# Editing a nanobody against a bacterial SnoaL-like protein

The starting design is a nanobody (VHH) modelled against a bacterial SnoaL-like domain-containing protein. Nothing here is measured: the structures are computed, and every change in binding is a model's assessment of a predicted interface.

Target: MLTRVAAGALQDPAMSASQPNQDESAIRGLVEVLVRAIRTKDADLAMSVFAPEVESFDLGPGLRHGGGKPFHDRWCKLFEAYRGEIDYDVHDWVVWVGSDIAFSHSLNRTGGTSPAGEMMQRWVRWTACYRRVDGRWRIVHEHVSVPADLKSGRAMLDQQPPQGTRAA

Starting design: QVQLQESGGGLVQAGGSLRLSCAASGSTFSILVLGWYRQAPGKQRELVAVIGSKGSLYADSVKGRFTISRDNAKNTVYLQMDSLRPEDTAVYYCNAEPLRERIAEYWGQGTQVTVSS

This is the structural model for those sequences.
């Protein structure tokens, strides 16, 4: 687990109750809630880690997606794509924490069984941006991507990380 | 507009139990995600437990000792706190997120829990 404070080189006396370890733990807790929500297919719980003003760049049609009911519906559609529980892991998670802004990046794996019974797995790159407002961290922006082959214009949906990535 | 009221706090000896309740009232909003947070003096407010429609999650420090539950007919969330320790001493806050609305989360005013040795 690696944590770096964005302003760490400066003598920055953050609020006395705001420590990098405490903020990193809070942000990791948000990710744990999201992972639990996906594994249990709980769209309401998944929504809770995002700010209402979230902007999501995700796979599939649409350049961007806001919060609210459409975002909730997108979670429901993801969950309907799997029969049974979803395997979901966040690997190589790195977070950079400032006093009220943070960002993380990771490789995330979604695995499970299609409605037709086929085993499915996908690795994506995930970047999340967080704000702390009134003592609470939330995701305000995220970016989910896979590599693209520029010659063919195709998304590379089957890329896998090298052996030895670590779950966060 | 949602109003949250915690109850059930108090003074208890280490090893004891308390049950916190939080009732939601005054709202036309649907309450979908409920949680308990706590803040000890000099520390940041931290998540204790959260419950959605299907899943729940606990902070590592309380797993196995605390249980969150909800009664949707009463719009009430509970926190059963067993095997209490002095480090559980904090003000406990109820949180509700009516997630079909763009903005709001609601907080209660807090209830003090004090665990003595």
């Amino acid at each position: 687990m690696l944590t770096r404070v964005a302003a760490g080189a400066l003598q920055d006396p953050a609020m006395s109750a705001s420590q990098p370890n405490q903020d990193e733990s809070a942000i990791r807790g948000l990710v744990e809630v999201l992972v639990r929500a996906i594994r249990t297919k709980d769209a309401d719980l998944a929504m809770s880690v995002f700010a209402p003003e979230v902007e999501s760049f995700d796979l599939g049609p649409g350049l961007r997606h806001g919060g609210g009911k459409p975002f909730h519906d997108r979670w429901c559609k993801l969950f309907e794509a799997y029969r049974g529980e979803i395997d979901y892991d966040v690997h190589d998670w790195v977070v950079w924490v400032g006093s009220d802004i943070a960002f993380s990046h990771s490789l995330n794996r979604t695995g499970g069984t299609s409605p037709a019974g086929e085993m499915m797995q996908r690795w994506v790159r995930w970047t999340a941006c967080y704000r702390r407002v009134d003592g609470r961290w939330r995701i305000v922006h995220e970016h989910v991507s896979v590599p693209a082959d520029l010659k063919s214009g195709r998304a590379m949906l089957d890329q896998q990380p090298p052996q030895g990535t670590r779950a966060a | 507009q949602v109003q949250l009221q915690e109850s059930g706090g108090g003074l208890v000896q280490a090893g004891g139990s308390l049950r916190l309740s939080c009732a939601a009232s005054g709202s036309t909003f649907s309450i979908l995600v409920l949680g308990w947070y706590r803040q000890a003096p000099g520390k940041q407010r931290e998540l204790v437990a959260v419950i959605g429609s299907k899943g729940s999650l606990y902070a590592d420090s309380v797993k196995g000792r605390f249980t969150i539950s909800r009664d949707n007919a009463k719009n009430t969330v509970y926190l059963q706190m067993d095997s209490l320790r002095p480090e559980d001493t904090a003000v406990y806050y109820c949180n509700a997120e009516p997630l079909r609305e763009r903005i709001a989360e609601y907080w209660g005013q807090g209830t003090q829990v004090t665990v003595s040795s």

Residues are numbered sequentially along each chain, without an antibody numbering scheme.

The binder's CDR2 hydrogen-bonds to target Arg36, Asp42 and Asp44, while CDR1 rests on the helix carrying target Asp44, Leu45 and Ser48. In CDR3, Glu97 and Glu105 form salt bridges with Arg136 and Arg138 on a target strand. Framework Tyr37 and Gln44 hydrogen-bond to target Arg136 and Asp23, respectively. This is the first working design, and each mutant is built on and compared with the working design of the moment.

## Mutant 1

The edits are p.Lys54Asn + p.Glu105Gln. Binder Lys54 lies against target Asp42 and makes a backbone hydrogen bond with it, while binder Glu105 pairs with target Arg136 and Arg138.

Predicted affinity is much lower, and no reliable pose emerges. Both edits remove a charge that complements the nearby target surface, but their effects cannot be separated.

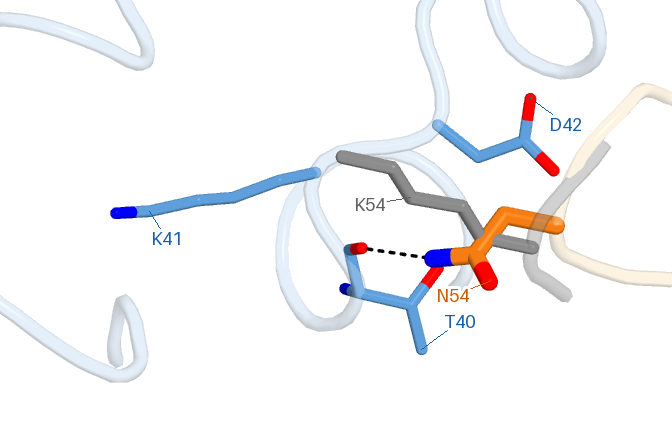
Binder p.Lys54Asn beside target Thr40, Lys41 and Asp42, with the old side chain gray, the new one orange and target residues blue. These views use one predicted model apiece and draw its polar contacts as dashes; some don't hold up in repeat predictions, and the text doesn't count them.

## Mutant 2

In p.Leu32Ile + p.Arg102Thr, the original CDR1 leucine rests on target Asp44, and the CDR3 arginine only grazes target Pro52 and Glu53.

The pair gives a much lower predicted affinity. The model cannot place the binder with confidence, and the modest original contacts do not explain so large a loss.

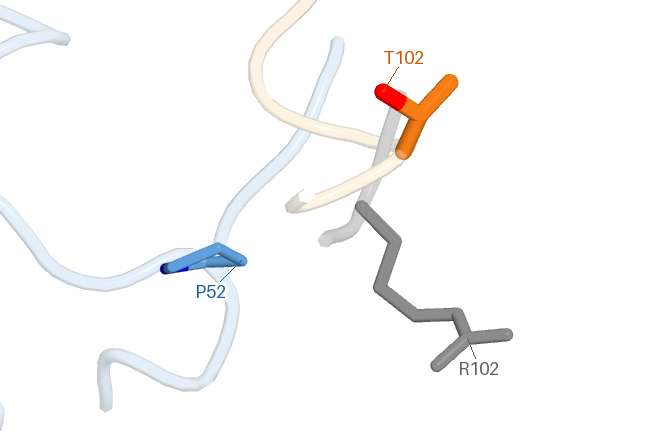
Binder p.Arg102Thr near target Pro52, overlaid on the working design's pose.

## Mutant 3

With p.Lys54Asp, the CDR2 lysine lying against target Asp42 changes alone.

Predicted affinity falls sharply, leaving no dependable pose. A carboxylate here probably repels target Asp42, whereas lysine offers an opposite charge and a long chain to pack with.

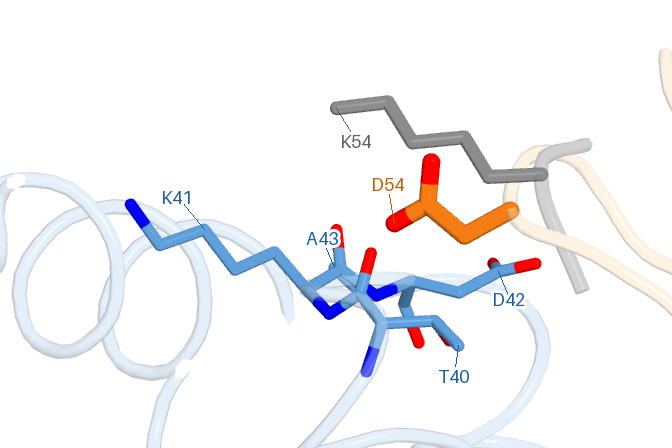
Binder p.Lys54Asp with target Thr40, Lys41, Asp42 and Ala43, overlaid on the working design's pose.

## Mutant 4

This mutant carries p.Gly52Glu + p.Ser53Phe in CDR2. Binder Gly52 brushes target Asp42 and Leu45, and binder Ser53 hydrogen-bonds to target Asp42 and Asp44.

Predicted affinity is far lower, with the binder's placement uncertain. Phenylalanine lacks serine's hydroxyl, and glutamate brings bulk and negative charge to an acidic patch, so either could be responsible.

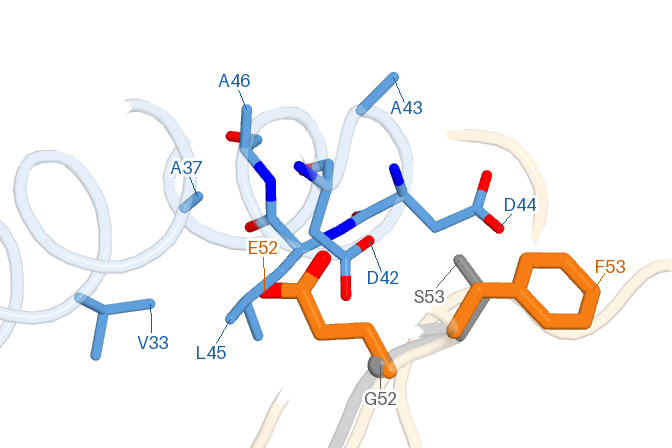
Binder p.Gly52Glu + p.Ser53Phe near target Asp42, Asp44 and Leu45, overlaid on the working design's pose.

## Mutant 5

The edit p.Gly55Ser replaces a CDR2 glycine whose backbone hydrogen-bonds to target Asp42.

Predicted affinity is higher, and this becomes the working design. Ser55 keeps the backbone bond, adds hydrogen bonds to target Thr40 and Asp42, and sits against Thr40, although binder Leu99 loses contact with target Met47. A small hydroxyl side chain seems well suited to this polar junction of helix and loop.

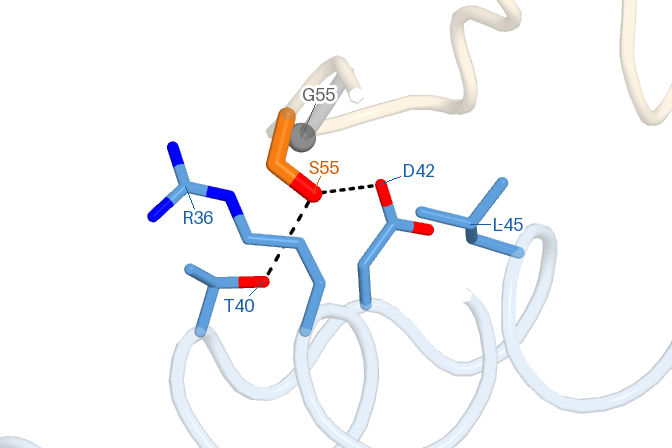
Binder p.Gly55Ser among target Arg36, Thr40, Asp42 and Leu45.

## Mutant 6

In CDR3, p.Glu97Arg changes a glutamate that rests on target Ser48 and forms salt bridges with target Arg136 and Arg138.

The result is a much lower predicted affinity. Arg97 hydrogen-bonds to the backbone of target Met47, Ser48 and Phe50, but brings its positive charge close to target Arg138. Binder Trp107 gains contact with target Arg136, while binder Asn95 loses its hydrogen bond there and binder Leu57 leaves target Glu32. Repulsion likely outweighs the new bonds.

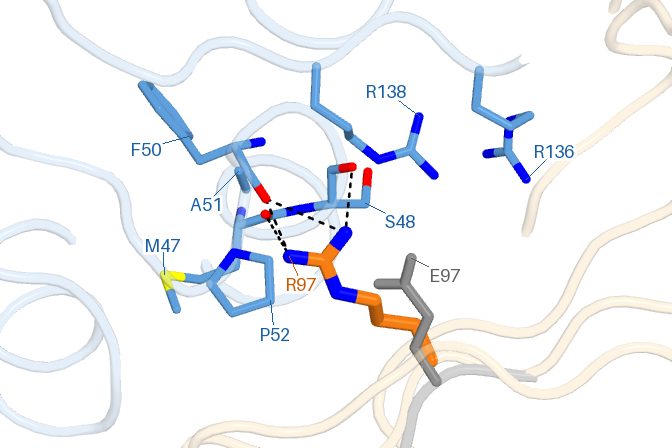
Binder p.Glu97Arg with target Met47, Ser48, Phe50, Arg136 and Arg138.

## Mutant 7

The single edit p.Gly52His replaces the CDR2 glycine that lightly touches target Asp42 and Leu45.

Predicted affinity drops steeply, and no convincing pose remains. Glycine may matter because it leaves room for the loop to approach the target, or because it permits a backbone shape that histidine disfavors.

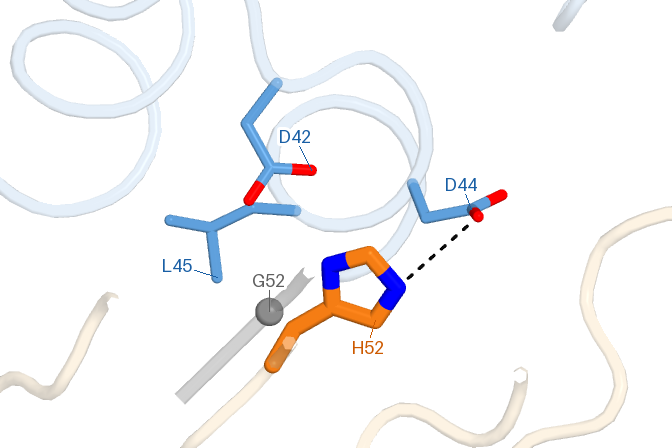
Binder p.Gly52His beside target Asp42, Asp44 and Leu45.

## Mutant 8

With p.Glu97Leu, the change is again to the binder glutamate that contacts target Ser48, Arg136 and Arg138.

Predicted affinity is higher, so Leu97 joins Ser55 in the working design. The salt bridges at this position are gone, but leucine nestles against target Met47 and Ser48. Binder Leu32 also gains packing with target Met47, and binder Tyr37 with target Arg136. Burying a nonpolar side chain may cost less than burying glutamate, and it avoids the repulsion that arginine introduces.

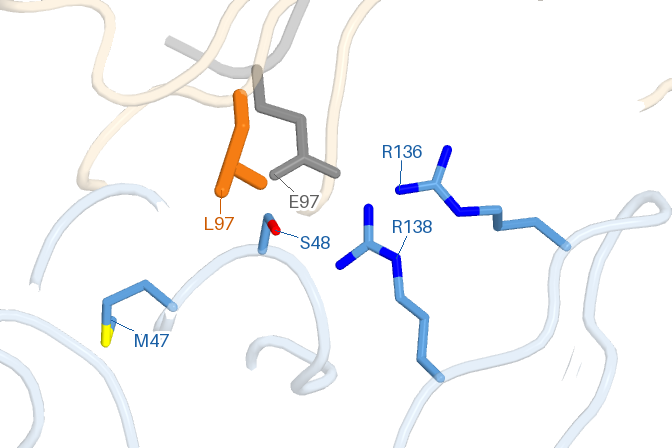
Binder p.Glu97Leu with target Met47, Ser48, Arg136 and Arg138.

## Mutant 9

The edits are p.Tyr58Asp + p.Ile103Val. Tyr58 in CDR2 has no persistent target contact, and Ile103 in CDR3 just reaches target Pro52.

Predicted affinity rises, and both edits are carried forward. Asp58 still makes no lasting contact and Val103 still only skims target Pro52, so the contacts neither explain the gain nor assign it to one edit.

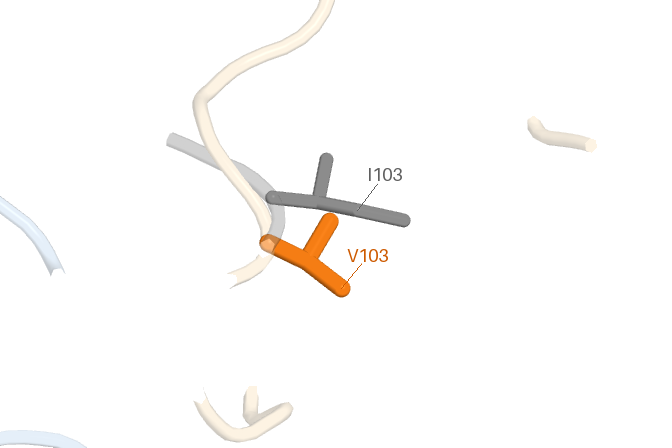
Binder p.Ile103Val, with no target residue close enough to draw.

## Mutant 10

In CDR1, p.Ser30Gly + p.Leu34Met changes residues that have no consistent contact with the target.

Predicted affinity is essentially unchanged, and neither edit is kept. The new residues also stay clear of the target, which may be why the pair is tolerated.

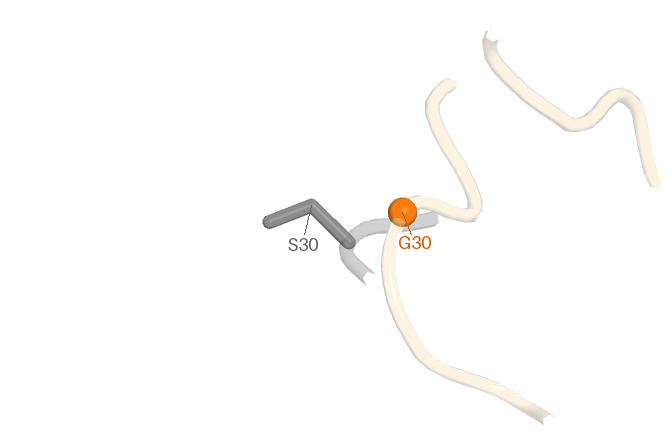
Binder p.Ser30Gly, with no target residue within drawing range.

## Mutant 11

This mutant combines p.Leu32Val + p.Pro98Val. Binder Leu32 rests on target Asp44, while Pro98 in CDR3 makes no stable target contact.

A higher predicted affinity makes this the working design. Val32 stays on target Asp44, and Val98 remains uninvolved. Elsewhere, binder Leu99 gains packing with target Gly68, binder Val103 settles on target Pro52, and binder Glu101 forms a backbone-to-backbone hydrogen bond with target Lys69. Binder Val33 loses target Leu45, and binder Gln44 loses target Gln22. Removing proline may let CDR3 reshape, though neither edit is tested alone.

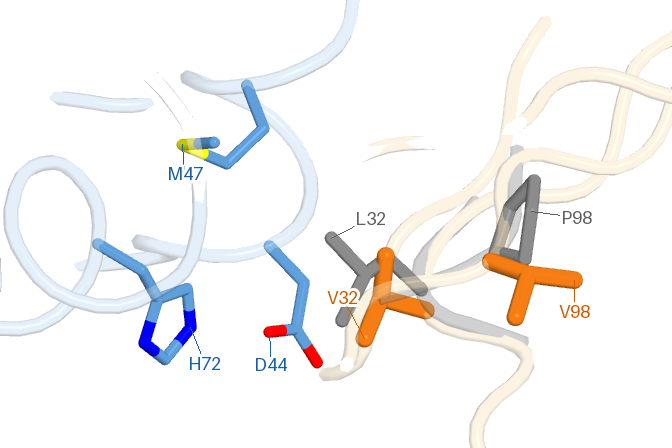
Binder p.Leu32Val + p.Pro98Val with target Asp44, Met47 and His72.

## Mutant 12

In p.Gly52Lys + p.Asn95Trp, the original CDR2 glycine grazes target Asp42, Asp44 and Leu45, and the CDR3 asparagine makes only faint contact with target Arg136.

Predicted affinity is much lower, and the pose is unresolved. Lysine's charge should suit the target aspartates, but crowding by either larger side chain may override it.

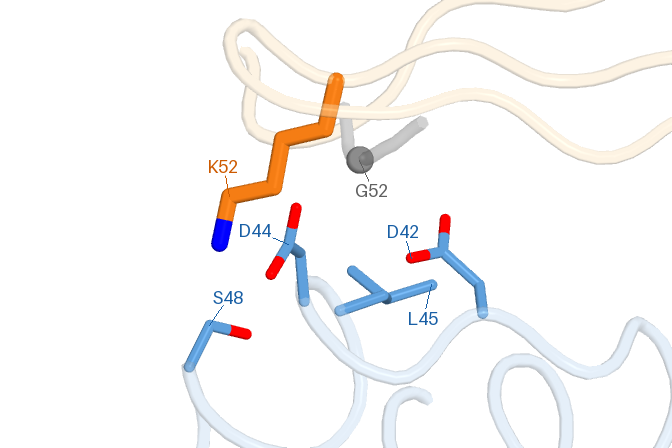
Binder p.Gly52Lys near target Asp42, Asp44, Leu45 and Ser48.

## Mutant 13

The edit p.Glu105Trp replaces the CDR3 glutamate paired with target Arg136 and Arg138.

Predicted affinity holds about level, and the working design keeps Glu105. Trp105 lies against target Ser48 and Arg136, while binder Val33 regains target Leu45 and binder Asn95 hydrogen-bonds to target Arg136. These contacts appear to offset the lost salt bridges. Negative charge is therefore dispensable here in this background, which cautions against blaming Gln105 alone for mutant 1.

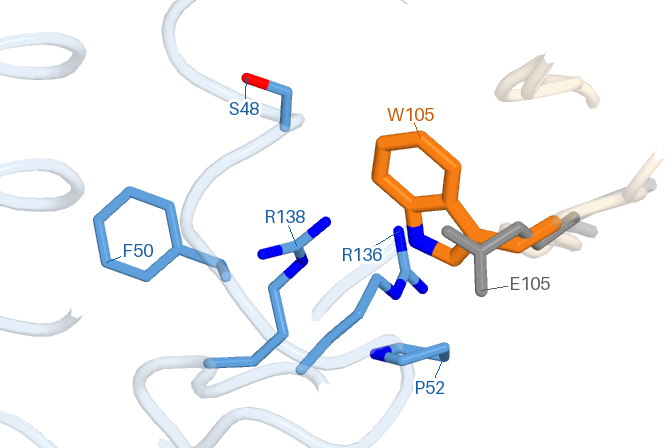
Binder p.Glu105Trp with target Ser48, Phe50, Pro52, Arg136 and Arg138.

## Mutant 14

Both edits in p.Val50Ile + p.Gly52Lys fall in CDR2. Binder Val50 sits against target Val33 and Leu45, and binder Gly52 skims target Asp42, Asp44 and Leu45.

Predicted affinity is far lower, without a trustworthy pose. Isoleucine's share is unknown, but every mutant replacing binder Gly52 has fared this way, which suggests that the position has little room.

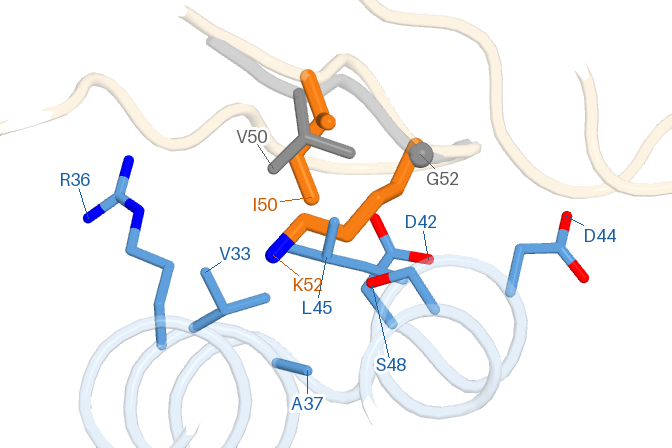
Binder p.Val50Ile + p.Gly52Lys near target Val33, Asp42, Asp44 and Leu45, overlaid on the working design's pose.

## Mutant 15

The edits are p.Ser55Arg + p.Val103Asn. Binder Ser55 packs against target Arg36 and Thr40 and hydrogen-bonds to Thr40 and Asp42, while binder Val103 rests on target Pro52.

The model gives a much lower predicted affinity and no settled pose. Arginine may crowd and repel target Arg36, and asparagine is a poorer nonpolar partner for proline. Either or both could contribute.

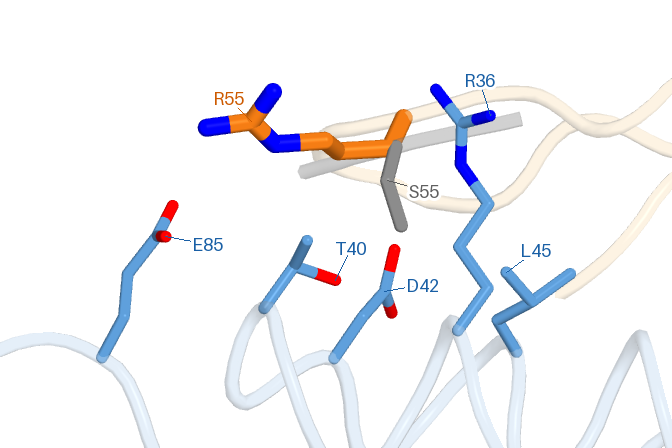
Binder p.Ser55Arg among target Arg36, Thr40, Asp42, Leu45 and Glu85.

## The final design

The best design is mutant 11, carrying p.Leu32Val + p.Gly55Ser + p.Tyr58Asp + p.Glu97Leu + p.Pro98Val + p.Ile103Val. Its interface is confidently modelled, and its predicted affinity is much higher than that of the starting design.

Final design: QVQLQESGGGLVQAGGSLRLSCAASGSTFSIVVLGWYRQAPGKQRELVAVIGSKSSLDADSVKGRFTISRDNAKNTVYLQMDSLRPEDTAVYYCNALVLRERVAEYWGQGTQVTVSS

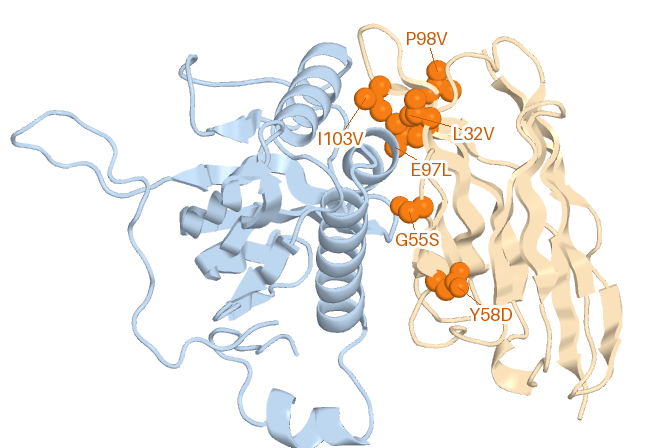
The final complex, with the target pale blue, the binder pale orange and side chains that differ from the start shown as orange spheres.

## What this target wants from a binder

The predictions favor a compact, hydrogen-bonding CDR2 around target Thr40, Asp42 and Asp44: glycine at binder position 52, serines at 53 and 55, and lysine at 54. Alongside it, nonpolar binder Val32, Val33, Val50 and Leu57 cover the target helices.

In CDR3, the model prefers leucine to either glutamate or arginine at binder position 97, against target Ser48. Binder Leu99, the Glu101 backbone and Val103 extend the interface to target Gly68, Lys69, His72 and Pro52. Binder position 105 accepts glutamate for salt bridges or tryptophan for packing, with framework Tyr37 and Trp107 also resting on target Arg136. Binder Asp58 and Val98 arrive in favorable pairs, but their individual value is unknown.

The predictions argue most clearly against bulk at binder position 52, negative charge at 54 beside target Asp42, and positive charge at 97 beside target Arg138.